The target was a DUF6898 domain-containing protein from Parvibaculaceae.

Target sequence: MVGSRKPSGNASTERVYFEFVPRGAYVKVSAVHEGTGTEVSIVGDARVTEADLKRIALRKLEKALADLPKKRR

Starting binder: SGLDFLKNLSVEQFIDFLKGQFKNLIRSEFTDVDLIANIVVYYYRYYLELHGGDTSKIREALREGMREFARAKGKSEEEAIRILEEELA

Predicted complex (target, then binder):
Amino acid sequence: MVGSRKPSGNASTERVYFEFVPRGAYVKVSAVHEGTGTEVSIVGDARVTEADLKRIALRKLEKALADLPKKRR
Amino acid sequence: SGLDFLKNLSVEQFIDFLKGQFKNLIRSEFTDVDLIANIVVYYYRYYLELHGGDTSKIREALREGMREFARAKGKSEEEAIRILEEELA
Repeated sequence: MVGSRKPSGNASTERVYFEFVPRGAYVKVSAVHEGTGTEVSIVGDARVTEADLKRIALRKLEKALADLPKKRR
Repeated sequence: SGLDFLKNLSVEQFIDFLKGQFKNLIRSEFTDVDLIANIVVYYYRYYLELHGGDTSKIREALREGMREFARAKGKSEEEAIRILEEELA
């Protein structure tokens, strides 16, 4: 079961959902920002901790979110 | 992390490790150059944070591996190098 647990903060538009899909020596990690539907993926080494894989995927997601059209001034 | 063994590798042993990873990735289902660049740059940064040293041989090994991956998957070698350099920046 990929991780579906959400942060205890309960801000629904701030939630990030992670999926981990094992692929042999590697794992495909997807991160989805629920508020915008933005999704990114990375491939990590299966020996890397889940915390580190989440951090990497989150960094890529944050860059993608920063590239979205900004709200008005 | 399960990659702690990289801390004990010489530069040459690390390059051999990278070559092995490229062989594995070529044999894998993955075809996206940007995903491959992400993982190989992760290994590179992880190793360098712990060792330092001459990066020129390691960077050349990354370039050669990316070209080989791109050829094997029918992707542009020039695009693979561009993406690698962006990730290294």

All structures and binding effects here are computed estimates that would need to be confirmed by experiment.

## Mutant 1

The binder edits were Leu3→Asn + Phe5→Lys + Glu29→Leu, with the starting design as the reference. Near the binder's N-terminus, Leu3 lay against target Asp45, Arg47 and Val48, and Phe5 against Arg47. Glu29, in a loop, formed a salt bridge with target Arg23.

These edits greatly weakened predicted affinity, and no reliable bound structure emerged. Two hydrophobic contacts and a charge pair were replaced at once, so the cause could not be narrowed to one edit.

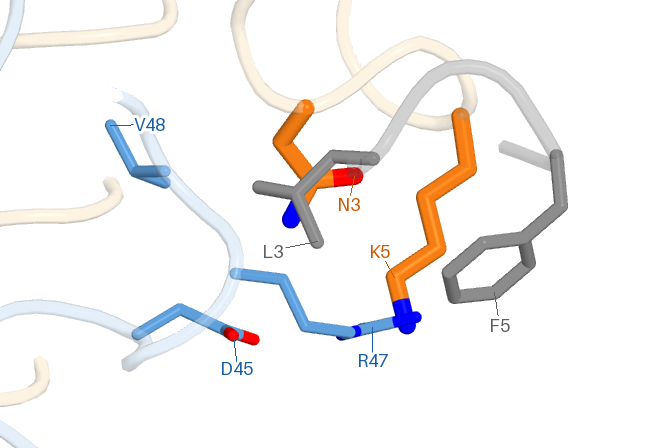
Leu3→Asn and Phe5→Lys by target Asp45, Arg47 and Val48, with old side chains in gray, new ones in orange and target residues in blue. Only one of the repeated predictions is pictured each time, with dashes for its possible hydrogen bonds; the discussion ignores those that don't recur across predictions.

## Mutant 2

Next came Leu3→Ile + Leu25→Phe + Phe30→Leu. Leu3 met the target's Asp45–Val48 stretch, Leu25 in helix 2 touched target Tyr26, and the loop residue Phe30 covered target Arg23, Tyr26 and Val43.

This binder was predicted to underperform the reference by a wide margin, and the complex could not be modelled with confidence. All three positions stayed hydrophobic, suggesting that shape mattered too, perhaps around target Tyr26.

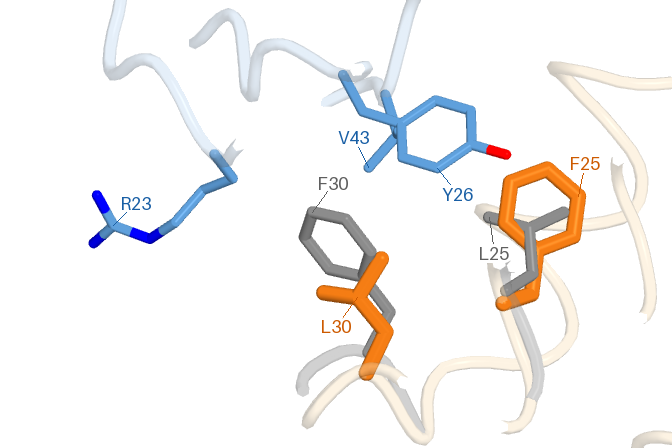
Phe30→Leu and Leu25→Phe, laid onto the reference pose, with target Arg23, Tyr26 and Val43.

## Mutant 3

This mutant combined Leu3→Val + Glu29→Gln + Leu35→Val. Leu3 touched target Asp45, Arg47 and Val48, Glu29 paired with target Arg23, and Leu35 in helix 3 rested on the strand residues Ile42 and Val43 of the target.

Predicted binding showed little movement either way, and the reference stayed. Val3 only grazed its neighbors, and Gln29 lost Arg23. Val35 kept its packing and added a backbone hydrogen bond to target Val43, while binder Asn38 settled against Ile42. Either the lost contacts mattered little or the gains offset them.

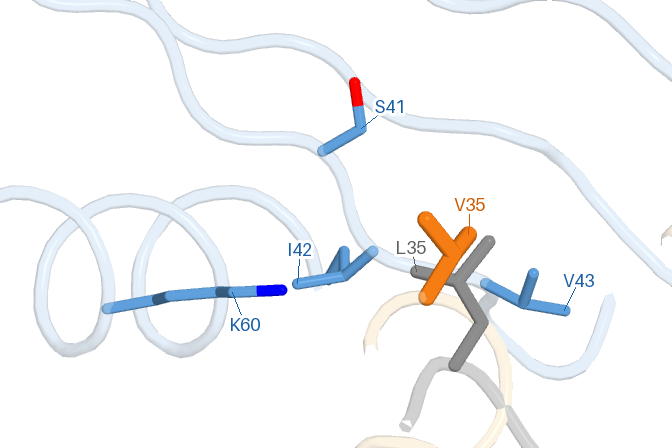
Leu35→Val with target Ser41, Ile42, Val43 and Lys60.

## Mutant 4

The edits were Leu3→Asp + Phe17→Trp. Leu3 sat against target Asp45, Arg47 and Val48, while Phe17 in helix 2 just brushed Arg47.

Compared with the reference, they produced far looser predicted binding, with no dependable pose. A carboxylate may have been unwelcome beside target Asp45 and Val48, or the larger tryptophan may have disturbed the binder's own packing.

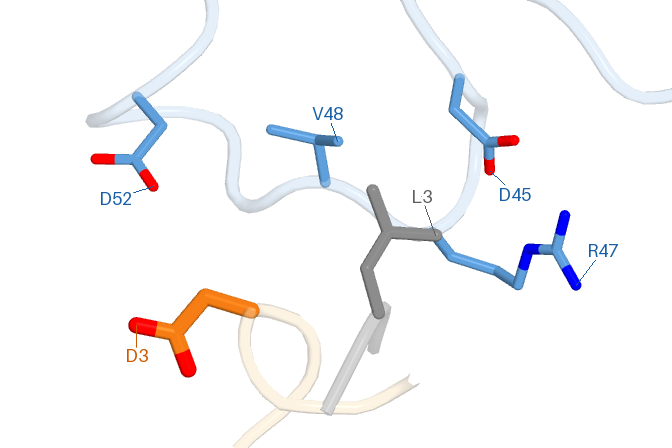
Leu3→Asp, laid onto the reference pose, with target Asp45, Arg47, Val48 and Asp52.

## Mutant 5

The single edit Asn38→Thr changed a helix 3 residue that made only glancing contact with target Ile42.

It greatly improved predicted affinity, and the mutant became the reference. Thr38 packed against Ile42. Threonine's methyl group probably gave that hydrophobic side chain a better partner than the polar amide of asparagine had.

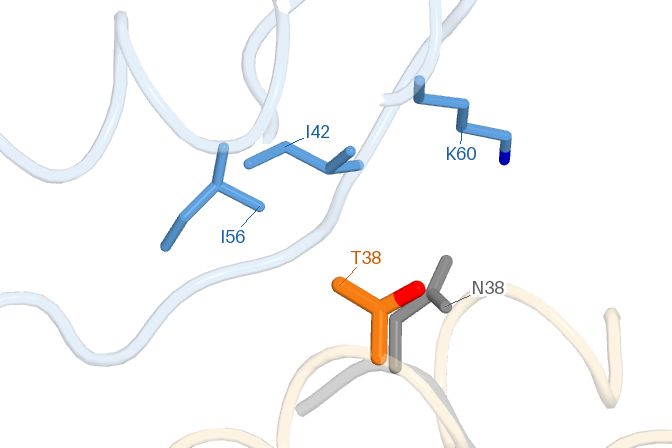
Asn38→Thr with target Ile42, Ile56 and Lys60.

## Mutant 6

Tyr42→Arg lay one turn further along helix 3. The tyrosine packed against target Val48 and Ile56 and hydrogen-bonded to target Asp52.

The binder with Arg42 fell short of the reference in predicted binding. Arginine kept only the Ile56 contact and formed no salt bridge with Asp52. A positive charge may have been a poor fit for this partly hydrophobic site, close to the target helix bearing Arg59 and Lys60.

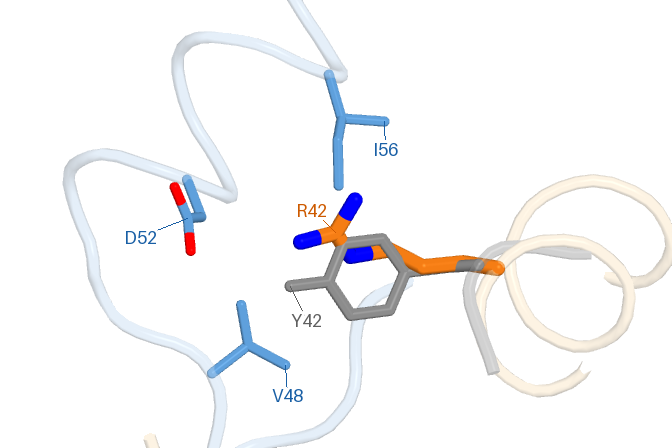
Tyr42→Arg with target Val48, Asp52 and Ile56.

## Mutant 7

This mutant carried Leu3→Phe + Tyr43→Gln + Glu87→His. Leu3 touched target Arg47 and Val48. Tyr43 in helix 3 both packed on and hydrogen-bonded to target Asp45, and Glu87 in helix 5 skimmed target Arg59.

The direction of predicted binding was downward. Phe3 lay on Val48 and Ile56, while Gln43 and His87 held no lasting contact. Binder Tyr42 lost Val48 and Asp52, though Thr38 gained a hydrogen bond to the backbone of target Val43. Losing the Asp45 contact was a plausible cost, as was competition between Phe3 and Tyr42 for the same patch.

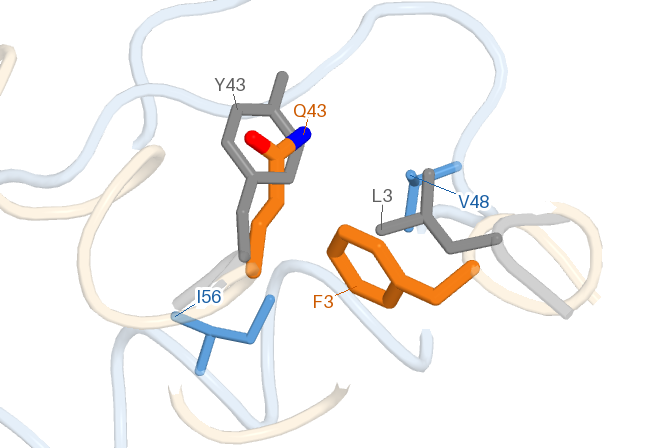
Leu3→Phe and Tyr43→Gln, with the reference binder laid onto the new pose, by target Val48 and Ile56.

## Mutant 8

Leu35→Glu + Tyr46→Val altered two helix 3 residues. Leu35 lay along target Ser41, Ile42 and Val43, whereas Tyr46 had no stable target contact.

The pair produced tighter predicted binding than the reference, and both edits were carried forward. Glu35 formed a salt bridge with target Lys28, a hydrogen bond to Ser41 and a backbone hydrogen bond with Val43, while still packing on Ser41 and Ile42. These gains apparently outweighed the loss of hydrogen bonds from binder Gly2 to the Arg47 backbone and from binder Tyr42 to Asp52. Val46 stayed off the target, although an indirect contribution could not be excluded.

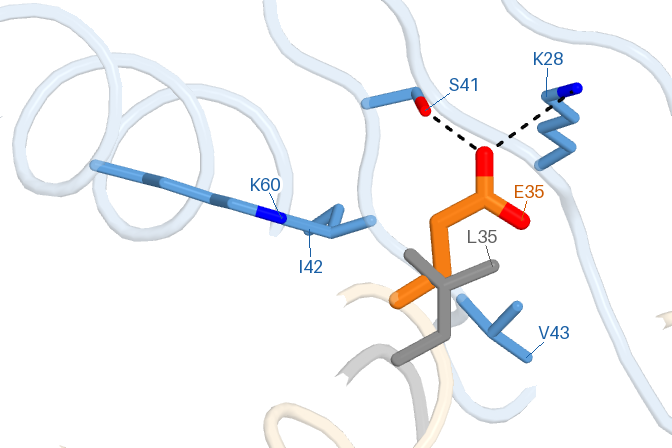
Leu35→Glu with target Lys28, Ser41, Ile42, Val43 and Lys60.

## Mutant 9

The edits were Phe30→Tyr + Asp34→Glu + Thr38→Arg. Phe30 covered target Arg23, Tyr26 and Val43, Asp34 in helix 3 formed a salt bridge with target Lys60, and Thr38 rested on target Ile42.

Predicted affinity weakened sharply. Tyr30 lost Arg23, and Glu34 hardly reached Lys60. Arg38 still touched Ile42 but brought its positive charge up against Lys60. Binder Glu35 lost its bonds to Lys28 and Ser41, and Asn24 left target Tyr26. New contacts from Gly2 to Arg47 and Glu35 to Val43 did not compensate. Trading salt bridges for repulsion likely explained much of the drop.

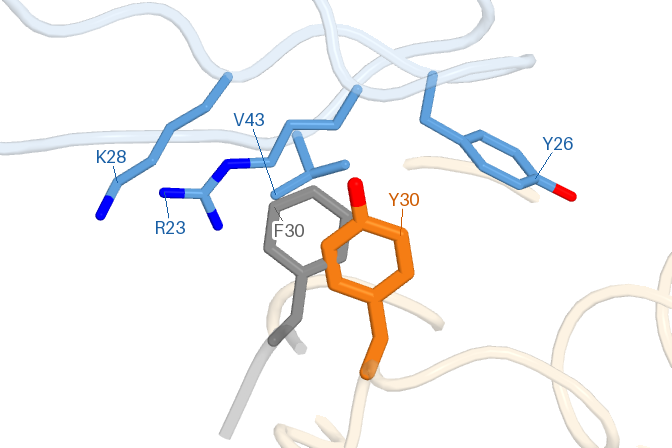
Phe30→Tyr with target Arg23, Tyr26, Lys28 and Val43.

## Mutant 10

Tyr42→Gln was made alone. In the current reference, this tyrosine packed against target Val48 and Ile56 without bonding to Asp52.

The mutant roughly matched the reference in predicted binding and was not kept. Gln42 touched only Ile56, while binder Ile36 gained contact with target Val43 and Glu87 paired with target Arg59. Arg42 had also lost Val48, so that loss alone seemed not to explain its poorer showing. Charge may have been the difference, though the two were tested against different references.

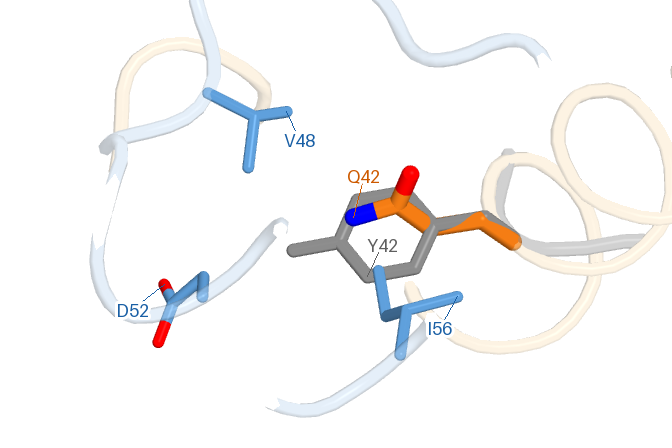
Tyr42→Gln with target Val48, Asp52 and Ile56.

## Mutant 11

This mutant combined Glu12→Asp + Asp32→Lys + Ile39→Leu. Glu12 in helix 2 and Asp32 in a loop made no persistent target contact. Ile39 in helix 3 sat centrally, against target Tyr26, Val43, Gly44 and Asp45.

Predicted binding moved upward, and this became the reference with all three edits. Leu39 touched the same residues, and Asp12 and Lys32 remained off the target, so the contacts did not explain the gain. Leucine may have fitted the strand surface better or stabilized the helix, but it was not tested alone.

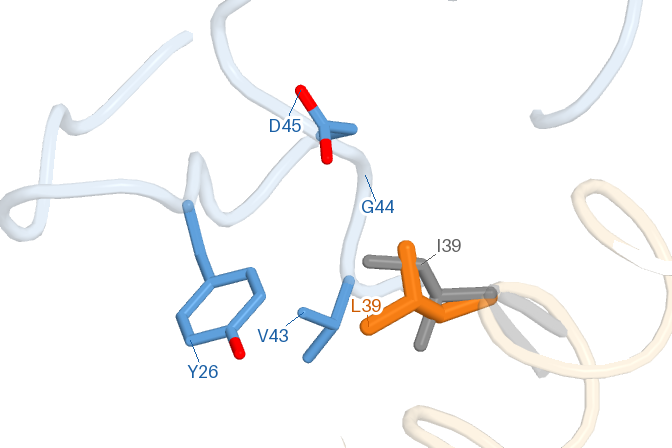
Ile39→Leu with target Tyr26, Val43, Gly44 and Asp45.

## Mutant 12

Gly2→Trp + Glu35→Trp introduced two large rings. Gly2 lightly touched target Arg47. Glu35 bonded to target Lys28 and Ser41 and lay along Ser41–Val43.

Relative to the reference, modelled binding was looser. Trp2 packed on Asp45 and Arg47, but binder Leu3 and Phe5 lost their hold on that loop. Trp35 kept the packing and the backbone bond to Val43, and touched Lys28, yet gave up the salt bridge and the Ser41 hydrogen bond. Added bulk seemed a poor substitute for the contacts it displaced.

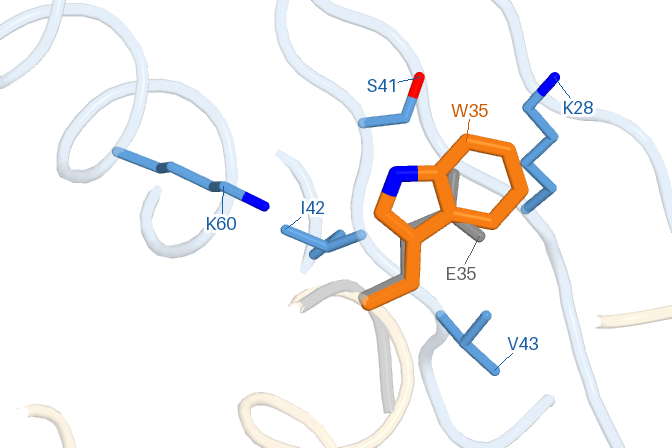
Glu35→Trp with target Lys28, Ser41, Ile42, Val43 and Lys60.

## Mutant 13

The edits were Phe5→Gln + Glu35→Tyr + Tyr43→Gly. Phe5 leaned on target Arg47, Glu35 bonded to target Lys28, Ser41 and the Val43 backbone, and Tyr43 held target Asp45.

They severely weakened predicted affinity. Gln5 and Gly43 made no stable contact, and Tyr35 packed on Lys28, Ser41 and Val43 without the polar bonds. Binder Gln21 and Asn24 lost target Tyr26, and Leu39 lost Asp45, though Tyr42 regained Asp52. The damage was widespread, and glycine may also have destabilized helix 3.

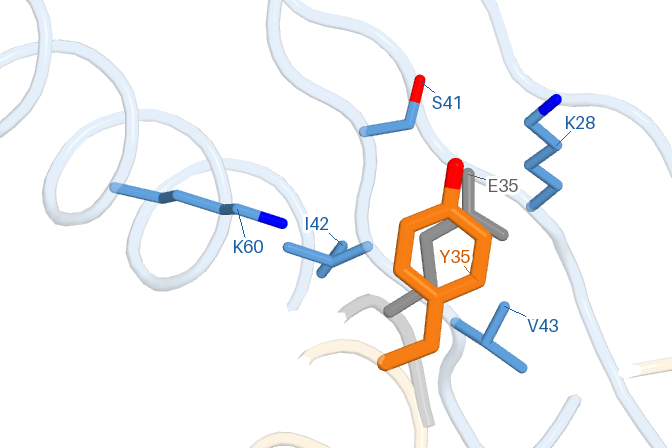
Glu35→Tyr with target Lys28, Ser41, Ile42, Val43 and Lys60.

## Mutant 14

Phe17→Leu changed the helix 2 residue that only brushed target Arg47.

This binder was predicted to bind about as well as the reference, which was retained. Leu17 had no steady contact with the target, suggesting that the ring's touch on Arg47 had contributed little.

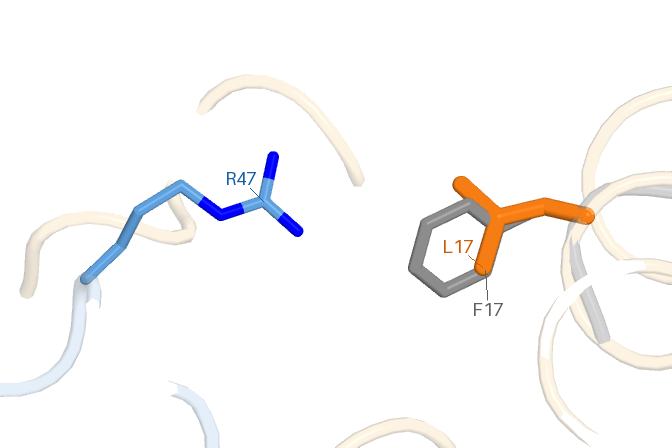
Phe17→Leu with target Arg47.

## Mutant 15

This mutant carried Glu35→Asn + Thr38→Tyr + Glu86→Ala. Glu35 bonded to target Lys28, Ser41 and Val43, Thr38 packed on target Ile42, and Glu86 in helix 5 grazed target Lys63.

The predicted effect on binding was a decline. Asn35 touched Val43 and hydrogen-bonded to Lys60, Tyr38 lay against Lys60, and Ala86 made no contact. Neither Asn35 nor Tyr38 covered Ile42, and the Lys28 salt bridge was gone. The new contacts with Lys60 were probably worth less than those given up.

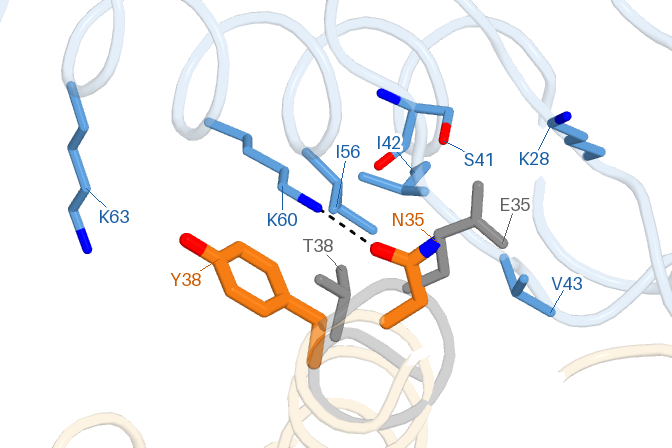
Glu35→Asn and Thr38→Tyr with target Lys28, Ser41, Ile42, Val43, Ile56, Lys60 and Lys63.

## Mutant 16

The edits were Asp34→Gln + Leu39→Gln + Glu86→Tyr. Asp34 paired with target Lys60, Leu39 lay on target Tyr26 and Val43–Asp45, and Glu86 was at the fringe by target Lys63.

Against the reference, they produced much looser predicted binding, and no trustworthy pose was found. Removing a salt bridge and placing a polar amide at the hydrophobic center were both plausible causes.

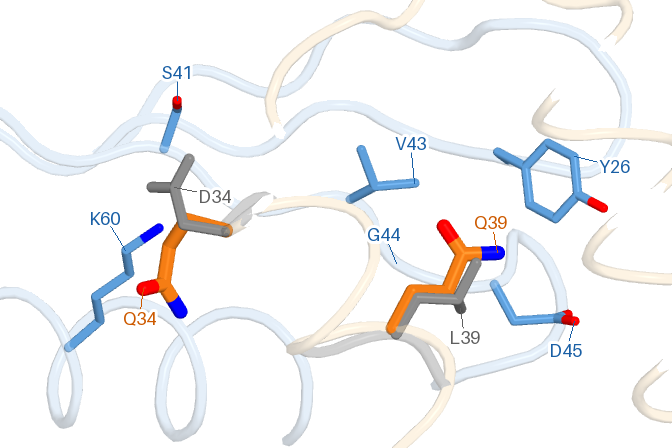
Leu39→Gln and Asp34→Gln, laid onto the reference pose, with target Tyr26, Ser41, Val43, Gly44, Asp45 and Lys60.

## Best design and what the predictions favored

Mutant 11 was the best overall, carrying Glu12→Asp + Asp32→Lys + Leu35→Glu + Asn38→Thr + Ile39→Leu + Tyr46→Val. Its interface was modelled with confidence, and its predicted binding was far better than that of the starting design.

Final binder: SGLDFLKNLSVDQFIDFLKGQFKNLIRSEFTKVDEIATLVVYYYRVYLELHGGDTSKIREALREGMREFARAKGKSEEEAIRILEEELA

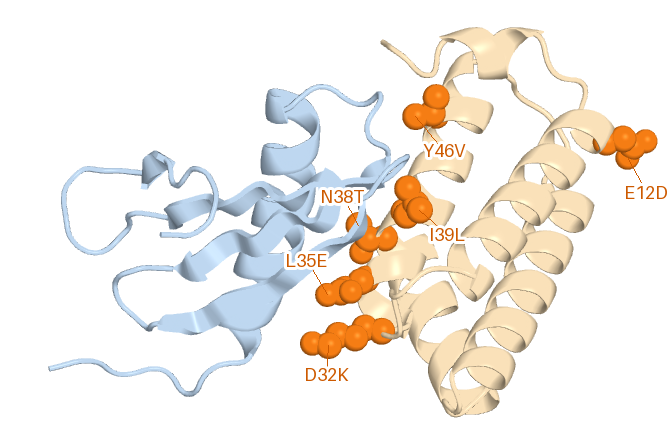
The final complex, with the target in pale blue, the binder in pale orange and side chains that differ from the start as orange spheres.

The predictions favored a binder whose helix 3 lay along the target's Ser41–Asp45 strand. The clearest preference was for a compact, partly nonpolar residue at binder position 38, where threonine met target Ile42. The best design also had leucine at 39 over target Tyr26 and Val43, aspartate at 34 for target Lys60, glutamate at 35 for target Lys28 and Ser41, and tyrosine at 43 for target Asp45.

Around that helix, binder Gln21, Asn24, Leu25 and Phe30 surrounded target Tyr26, while the hydrophobic Leu3 and Phe5 covered the target's Arg47–Val48 loop. Binder position 17 tolerated leucine, and position 42 tolerated glutamine.

The predictions disfavored arginine at binder position 42. They also went against mutants with large residues at 38, rings or asparagine in place of Glu35, polar residues at 3, 5 or 39, or replacements for Phe30, Asp34 or Tyr43, although those edits were only tested in combination.